User: The target is PRTRC system protein C from Tetragenococcus.

Target sequence: MTKLKYGETTLPVGDNVTEEDGKASLARICPELSNATSEVTYEDGEKVIEFKVQSGTKGAGRIVARYNGEDLTLPEGTTAEDAKKSLSVVYPELANASIPEGELIDGDIIYNFKVQSGTKGIIA

Starting nanobody, numbered sequentially along its chain: EVQLVESGGGVVQPGGSLRLSCVASRISTRMRVNAWYRQTPGNQRDWLATIIGEDDTYYADSVKGRFTVSRDNAKNTVYLQMNSLRPEDTALYYCRDEMNGYWGQGTLVTVSS

Predicted structure:
Amino acid sequence: MTKLKYGETTLPVGDNVTEEDGKASLARICPELSNATSEVTYEDGEKVIEFKVQSGTKGAGRIVARYNGEDLTLPEGTTAEDAKKSLSVVYPELANASIPEGELIDGDIIYNFKVQSGTKGIIA
Amino acid sequence: EVQLVESGGGVVQPGGSLRLSCVASRISTRMRVNAWYRQTPGNQRDWLATIIGEDDTYYADSVKGRFTVSRDNAKNTVYLQMNSLRPEDTALYYCRDEMNGYWGQGTLVTVSS
Repeated sequence: MTKLKYGETTLPVGDNVTEEDGKASLARICPELSNATSEVTYEDGEKVIEFKVQSGTKGAGRIVARYNGEDLTLPEGTTAEDAKKSLSVVYPELANASIPEGELIDGDIIYNFKVQSGTKGIIA
Repeated sequence: EVQLVESGGGVVQPGGSLRLSCVASRISTRMRVNAWYRQTPGNQRDWLATIIGEDDTYYADSVKGRFTVSRDNAKNTVYLQMNSLRPEDTALYYCRDEMNGYWGQGTLVTVSS
């Protein structure tokens, strides 16, 4: 059994999954992982591939993308655009949202996304 | 709060087919990671299949080639197509939202002649 791990999430993928294939699969829904590093550990005889985002960013702690009362916590170094893309997987209306100003709260950068009123619909 | 509801279980003869559905109450399970598990009495839940995003799928060896996981994002639904069913596939089947850790209540599959 091989499991992929990213942050607090661990998911089973069966046997013989490589670090590169696991990263490619996760990066399709978590774009911040495209340049992630990985580490292989073994837990109870099961292979665990843990991914960590590595950008050269210093200072700030985690990145929090906030929308509609929900927080998506992302690793240090995640860009605001990647945070929007990740949150947009769940909330498609954010695809055209502006990048808000980040707020530094308790060492984390918080991006509070909003959808503008009056967004045009389909022209009839 | 997210709820997952499995359906489609029932009694089927060996060699038969069933399709299980897992419907999420909220968009938050859409386009993410979902998995199917099964459990027999007295045992831990066994992983069967994982779908990442739209079409990245992974299977346990015991079901590879017989089971297919898929999703319909418009319906917030994940499916498990089960073909060539065997008596050892008799179990309670669960779906799970792997990103958020939510489980469904399960749907019973009985494979019996």

All structures here are predicted, and every outcome is computed from them rather than measured.

How does a candidate with I52->L and Y58->H in the binder's CDR2 fare?

Advisor: It scores below the parent, which is the best design so far and here the starting nanobody. In the parent, I52 rests against target L11, S25 and I29, while Y58 lies against target V13, V17 and S25 and hydrogen-bonds to that serine. The candidate cannot be placed reliably on the target, so its contacts are unknown. Leucine's different branching or histidine's shorter reach could spoil the fit, but the two effects cannot be separated. Neither substitution is kept.

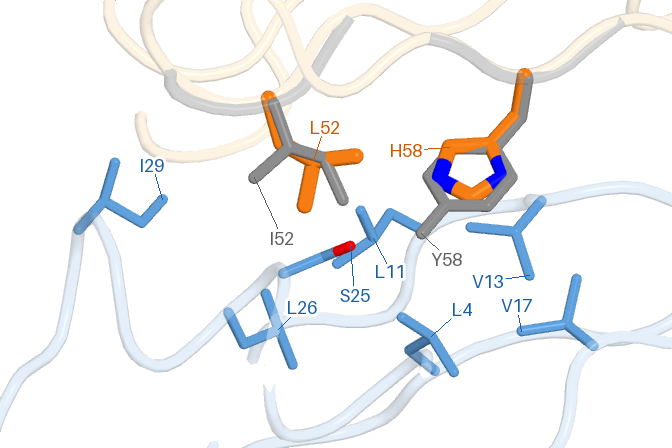
I52->L and Y58->H are overlaid on the parent's pose near target L11, V13, V17, S25 and I29, with old side chains gray, new ones orange and target residues blue. The close-ups each come from a single predicted structure, whose polar contacts are dashed; a bond that most other predictions lack is treated as absent in the text.

User: What about D56->Q, also in CDR2?

Advisor: This candidate scores below the parent and is dropped. Binder D56 sits against target S25, hydrogen-bonds to it and forms a salt bridge with target R28. Glutamine is longer and neutral, so it cannot keep that charge pairing. This is a plausible cause, though there is no dependable model of where Q56 goes.

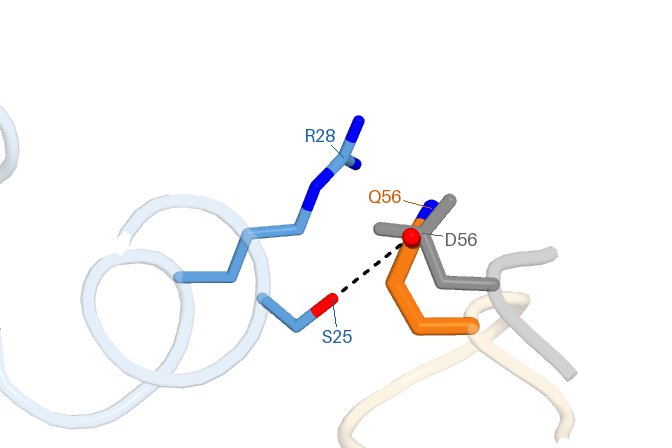
D56->Q is shown with target S25 and R28.

User: How does Y58->I do?

Advisor: It scores far below the parent, so Y58 stays. Isoleucine is hydrophobic, but it has neither the ring that covers target V13 and V17 nor a hydroxyl to offer target S25. The predicted binding mode becomes uncertain, and the likely reading is that hydrophobic bulk alone is insufficient here.

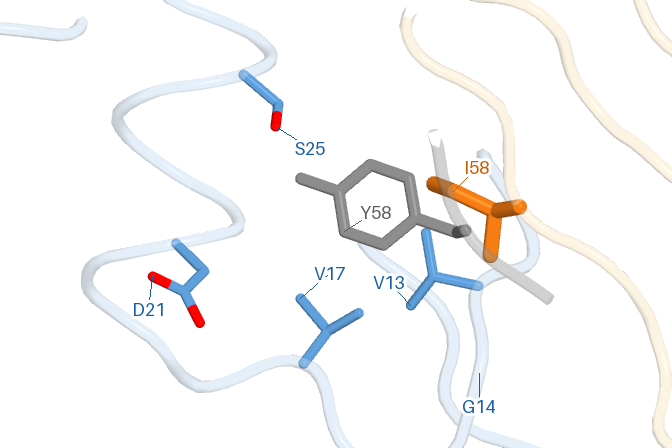
Y58->I appears among target V13, G14, V17, D21 and S25.

User: And Y58->L?

Advisor: Leucine also scores far below the parent, with no trustworthy placement on the target. It branches farther from the backbone than isoleucine, yet fares similarly. That points toward something both lack, such as tyrosine's reach or its hydrogen bond to target S25.

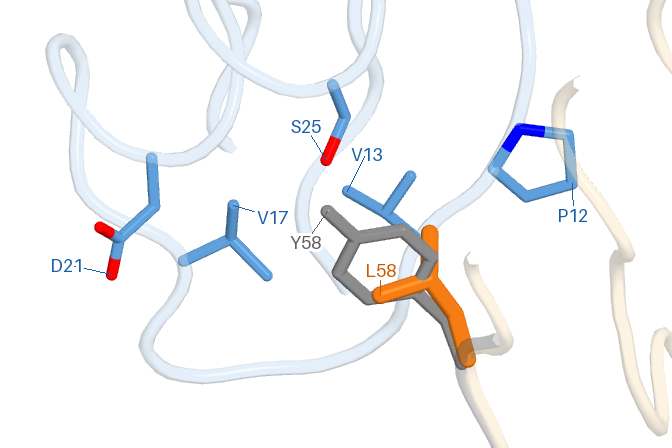
Y58->L is laid onto the parent's pose beside target P12, V13, V17, D21 and S25.

User: What happens with T50->W and I52->M together in CDR2?

Advisor: The pair scores below the parent and is set aside. Binder T50 hydrogen-bonds to the backbone of target P12, and I52 meets the hydrophobic target residues L11 and I29. Tryptophan replaces a small hydroxyl-bearing side chain with a large ring system, while methionine replaces a compact branch with a flexible chain. Either could disturb the fit, and the prediction is too uncertain to show which.

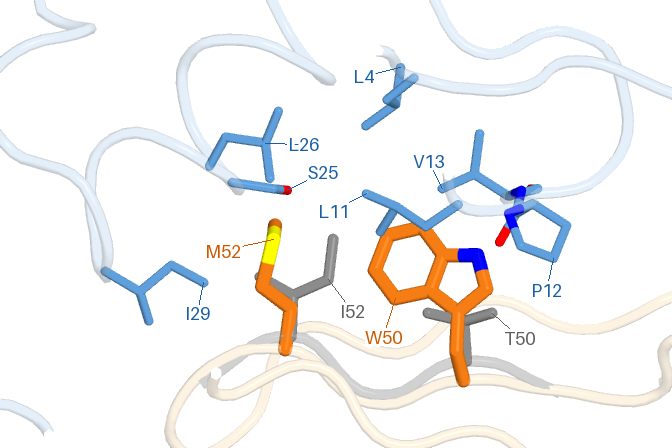
T50->W and I52->M are superimposed on the parent's pose near target L11, P12, V13, S25 and I29.

User: What does I27->T in CDR1 do?

Advisor: It puts the candidate below the parent, so I27 remains. That isoleucine only grazes target V90, and the threonine variant has no well-defined pose. So slight a contact does not explain the loss; an effect on the shape of CDR1 is one possibility.

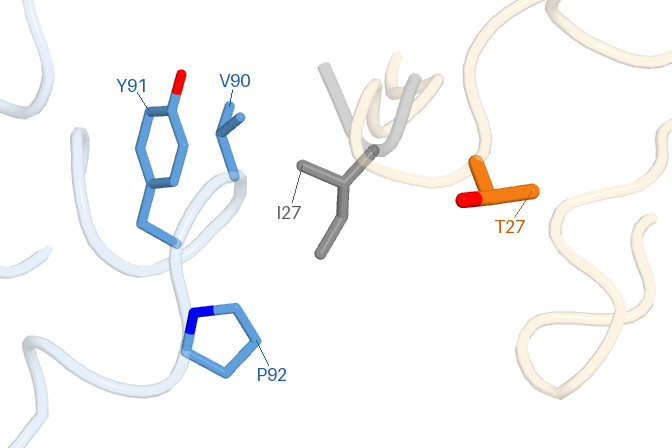
I27->T is placed on the parent's pose next to target V90, Y91 and P92.

User: How about Y58->T?

Advisor: This one scores above the parent and takes its place. T58 gives up tyrosine's contacts with target V17 and S25, stays against V13 and gains a hydrogen bond to the backbone of target G14. The binder also shifts: its E98 gains contact with target P12, its R32 leaves target V89, and its D61 no longer sits near the like-charged target D15.

Threonine and tyrosine both carry a hydroxyl, which isoleucine and leucine lack, so a hydrogen bond from this position seems valuable. The gain over tyrosine may come from the new backbone partner, the eased repulsion, or both.

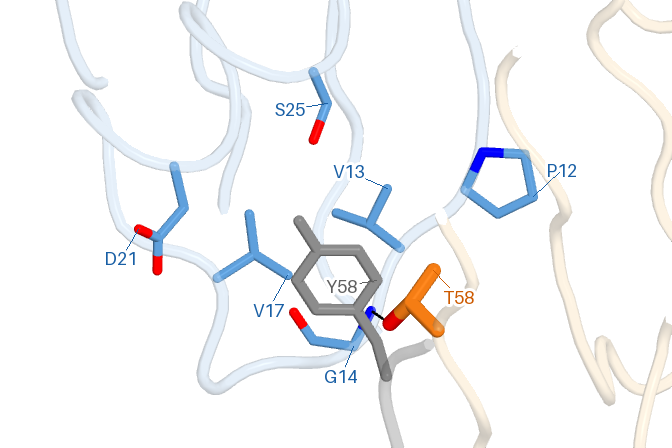
Y58->T is shown with target P12, V13, G14, V17, D21 and S25.

User: With T58 in place, what comes of G53->P in CDR2?

Advisor: The score falls far below the parent's, and glycine is retained. Binder G53 makes only glancing contact with target I29, and the proline variant cannot be positioned with confidence. Glycine allows backbone angles that proline forbids, so the substitution may distort the loop carrying binder I52 and D56.

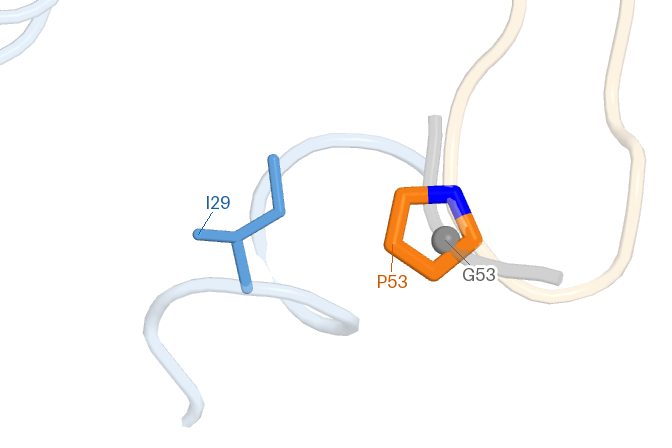
G53->P is drawn beside target I29.

User: What about R26->T in CDR1 together with D55->Q in CDR2?

Advisor: Together they score above the parent, and both are carried forward. Binder position 26 has no consistent target contact before or after. D55 forms a salt bridge with target R28, whereas Q55 has no stable partner, and the pose moves. The contacts do not explain the gain, and neither substitution can take the credit alone. The result does suggest that the salt bridge from position 55 is dispensable.

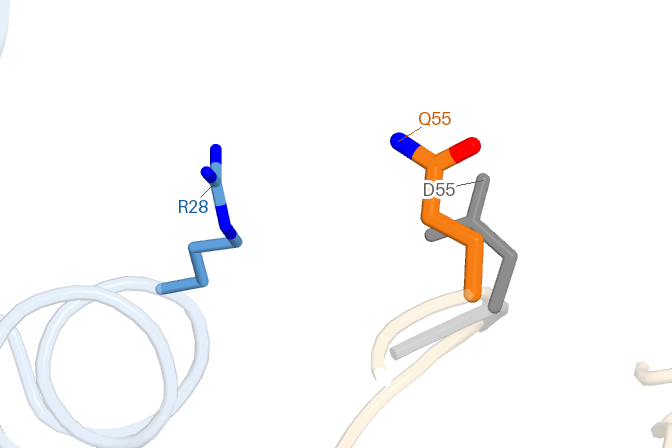
D55->Q is shown with target R28.

User: How does E98->R in CDR3 compare?

Advisor: It scores far below the new parent and is discarded. Binder E98 lies against target L11 and P12, with no salt bridge in the model. Arginine reverses the charge and lengthens the side chain, and no reliable complex emerges. Either its size or its charge might be at fault.

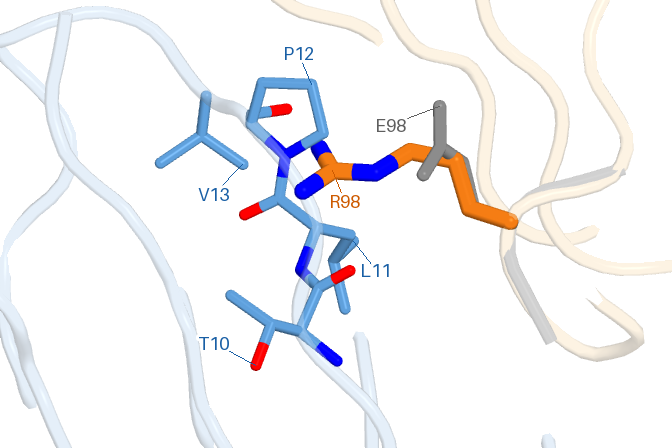
E98->R is overlaid on the parent's pose along target T10, L11, P12 and V13.

User: What does D56->Q do on this parent?

Advisor: Here it scores far below the parent, a larger loss than before. D56 still hydrogen-bonds to target S25 and pairs with target R28, while the variant's pose is unresolved. With binder position 55 now neutral, the substitution removes the remaining salt bridge to R28, which may be why it costs more.

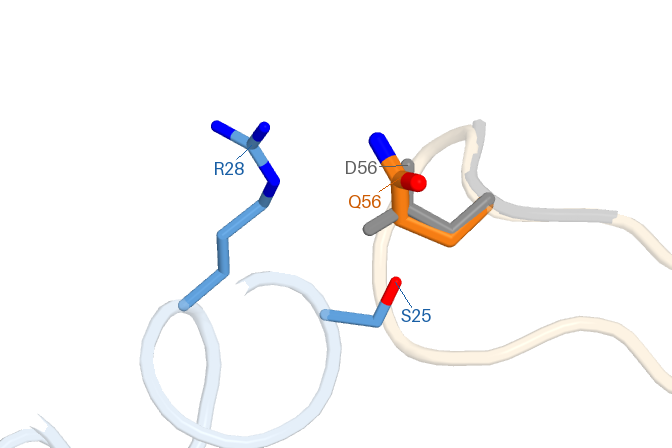
D56->Q is laid onto the parent's pose beside target S25 and R28.

User: And D56->Y?

Advisor: Tyrosine scores below the parent, so D56 stays. In a shifted pose, Y56 still leans on target S25, but the hydrogen bond and the salt bridge to target R28 are gone. The retained contact may be why it loses less than glutamine, though it apparently cannot replace aspartate's polar interactions.

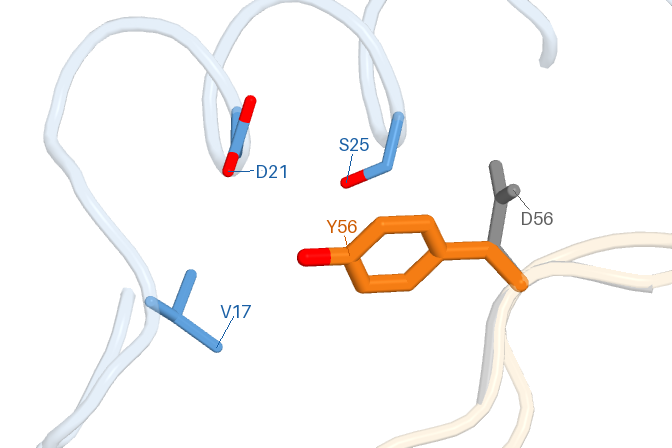
D56->Y is shown near target V17, D21 and S25, with the parent laid onto the candidate's pose.

User: What about A35->Y in CDR1 with I52->V?

Advisor: That combination scores far below the parent and is not kept. Binder A35 just brushes target P12, and tyrosine may be too large for that space. Valine is one carbon smaller than isoleucine and could loosen the contact with target L11 and I29. With two substitutions and no credible pose, both explanations remain tentative.

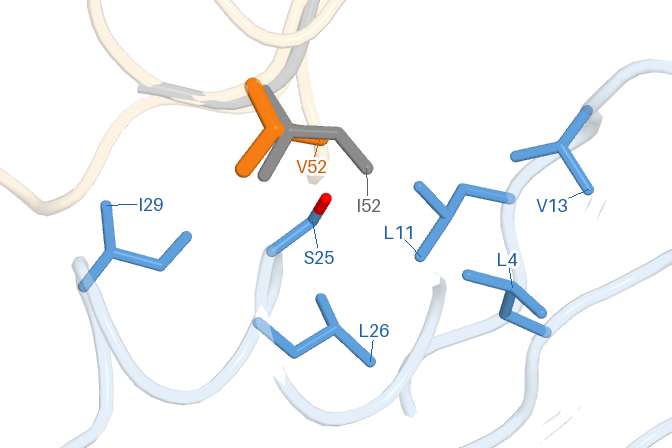
I52->V is superimposed on the parent's pose among target L4, L11, V13, S25, L26 and I29.

User: How does T58->V fare?

Advisor: Valine scores far below the parent. It is nearly the same shape as threonine, with a methyl in place of the hydroxyl, which makes this an informative comparison. It could in principle still touch target V13, but its side chain cannot hydrogen-bond to the backbone of target G14. Although the variant's placement is uncertain, the result suggests that this bond matters.

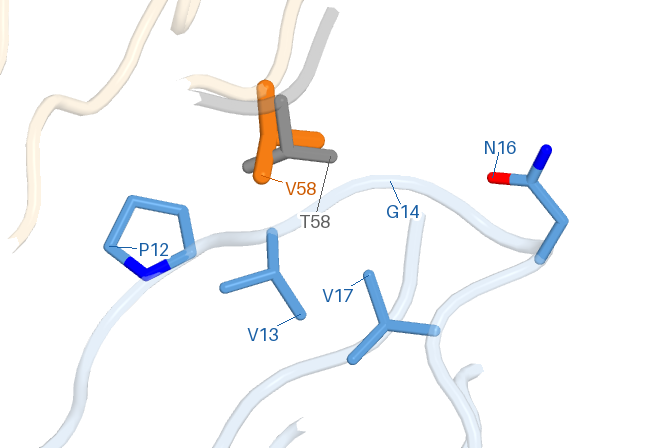
T58->V appears with target P12, V13, G14, N16 and V17.

User: And T58->L?

Advisor: This candidate also lands far below the parent, without a settled binding mode. Leucine offers more hydrophobic surface to target V13 but no polar group for target G14. As when it replaces tyrosine, that surface does not seem to make up for a lost hydrogen bond.

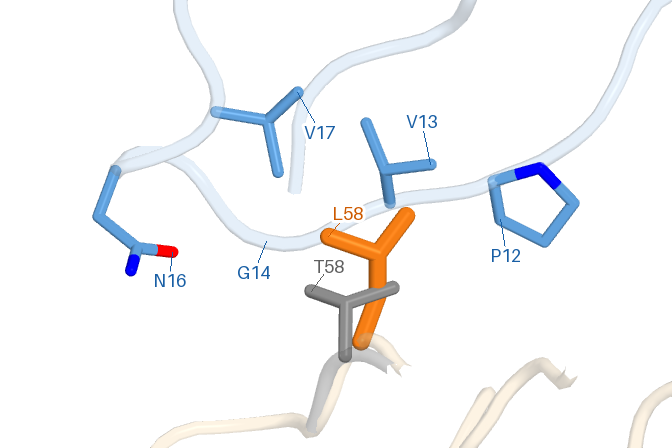
T58->L is placed on the parent's pose near target P12, V13, G14, N16 and V17.

User: What about T58->N?

Advisor: Asparagine scores far below the parent, leaving T58 in place. N58 keeps the contact with target V13 but does not form the hydrogen bond to G14. Polarity alone therefore appears insufficient: threonine probably holds its hydroxyl at a distance and angle that the amide does not reproduce.

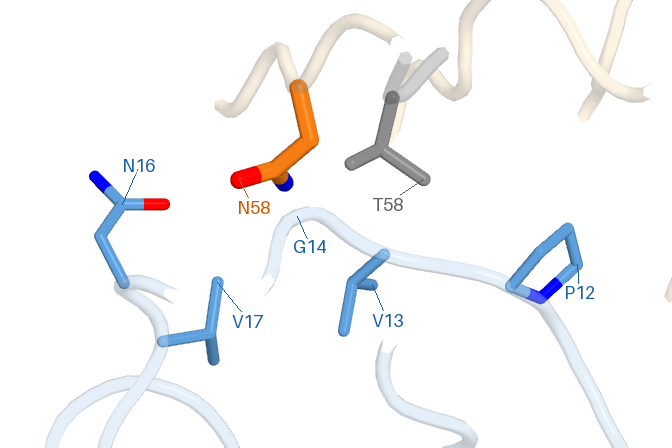
T58->N is shown beside target P12, V13, G14, N16 and V17.

User: What is the result of M99->Q in CDR3?

Advisor: It scores above the parent and becomes the new one. M99 lightly touches target T9 and I29; after a shift in pose, Q99 lightly touches target Y6, T9 and C30. Glutamine is similar in length but more polar, which may suit a position at the edge of the interface. These faint contacts offer no firm explanation.

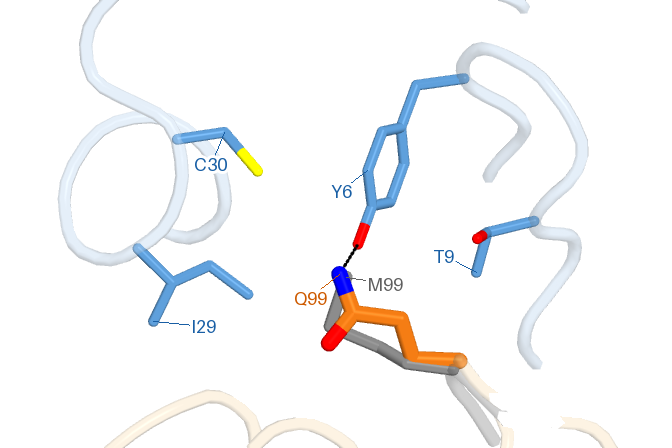
M99->Q is drawn with target Y6, T9, I29 and C30.

User: How do R32->D in CDR1 and T58->V do together?

Advisor: They score far below the parent, and neither is adopted. In this parent, R32 hydrogen-bonds to the backbone of target I29, and T58 to that of target G14. The candidate has no dependable pose, but a short acidic aspartate and a nonpolar valine would probably lose both bonds. T58->V alone causes a large drop on the previous parent, so this says little about R32->D itself.

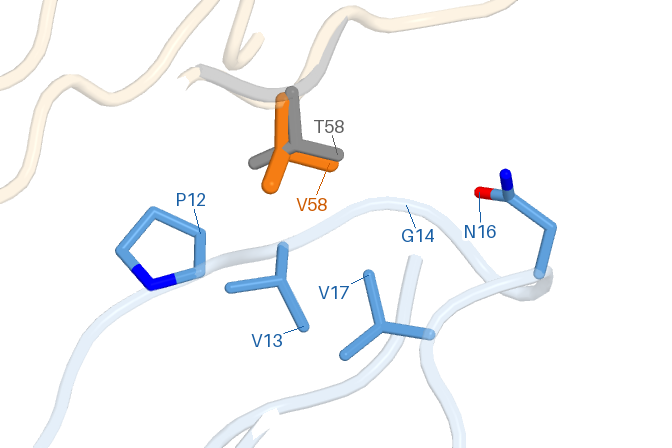
T58->V is overlaid on the parent's pose by target P12, V13, G14, N16 and V17.

User: What about A35->D with I52->T?

Advisor: The candidate scores far below the parent and is rejected. Binder I52 now nestles among target L11, S25, L26 and I29, a largely hydrophobic patch that a smaller, polar threonine would probably fill poorly. Aspartate at binder position 35 could also bring an unpaired charge near target P12, which alanine only skims. No convincing complex is predicted, and the blame cannot be divided.

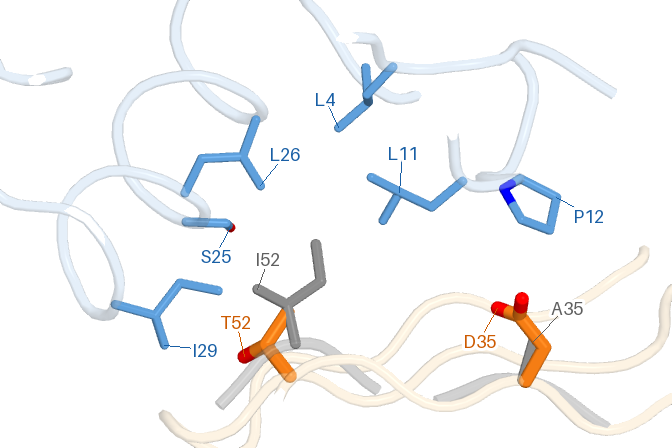
A35->D and I52->T are laid onto the parent's pose near target L4, L11, P12, S25, L26 and I29.

User: Which design is best overall?

Advisor: The one carrying R26->T, D55->Q, Y58->T and M99->Q. It scores far above the starting nanobody, and its interface is predicted with moderate confidence.

Final sequence: EVQLVESGGGVVQPGGSLRLSCVASTISTRMRVNAWYRQTPGNQRDWLATIIGEQDTTYADSVKGRFTVSRDNAKNTVYLQMNSLRPEDTALYYCRDEQNGYWGQGTLVTVSS

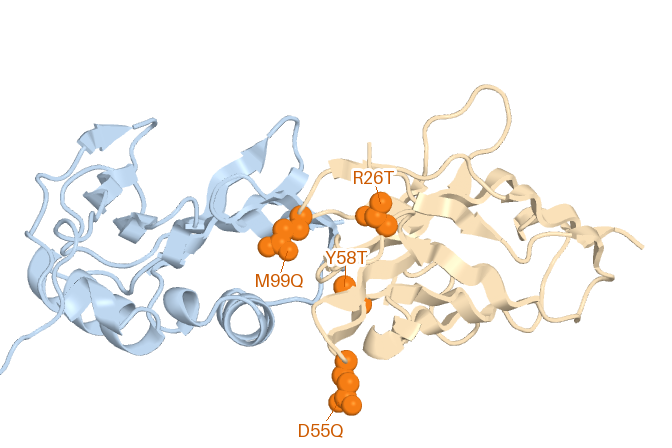
The whole final complex is shown with the target pale blue, the binder pale orange and the side chains that differ from the start as orange spheres.

User: What does this target want from a binder?

Advisor: The predictions favor a binder that spans the target's L11 to G14 stretch and the helix bearing S25, L26, R28 and I29, mainly through CDR2. The clearest preferences are threonine at binder position 58, touching target V13 and hydrogen-bonding to the G14 backbone, and aspartate at 56, engaging target S25 and R28. Isoleucine at 52 covers the hydrophobic patch between strand and helix, and threonine at 50 bonds to the target's P12 backbone, though these two are changed only in paired substitutions.

Around that core, the models favor keeping binder E98 against target L11 and P12, and prefer glutamine to methionine at 99. Binder V33 meets target L11, framework W47 covers target M1 and P12 to G14, and binder R32 bonds to the target's I29 backbone, but no candidate isolates their contributions. An acid at binder position 55 appears unnecessary.

The predictions disfavor aliphatic side chains or asparagine at 58, loss of the charge at 56, proline at 53, arginine at 98 and threonine at 27. More tentatively, they also disfavor replacing I52, enlarging T50, or putting a bulky or charged residue at 35.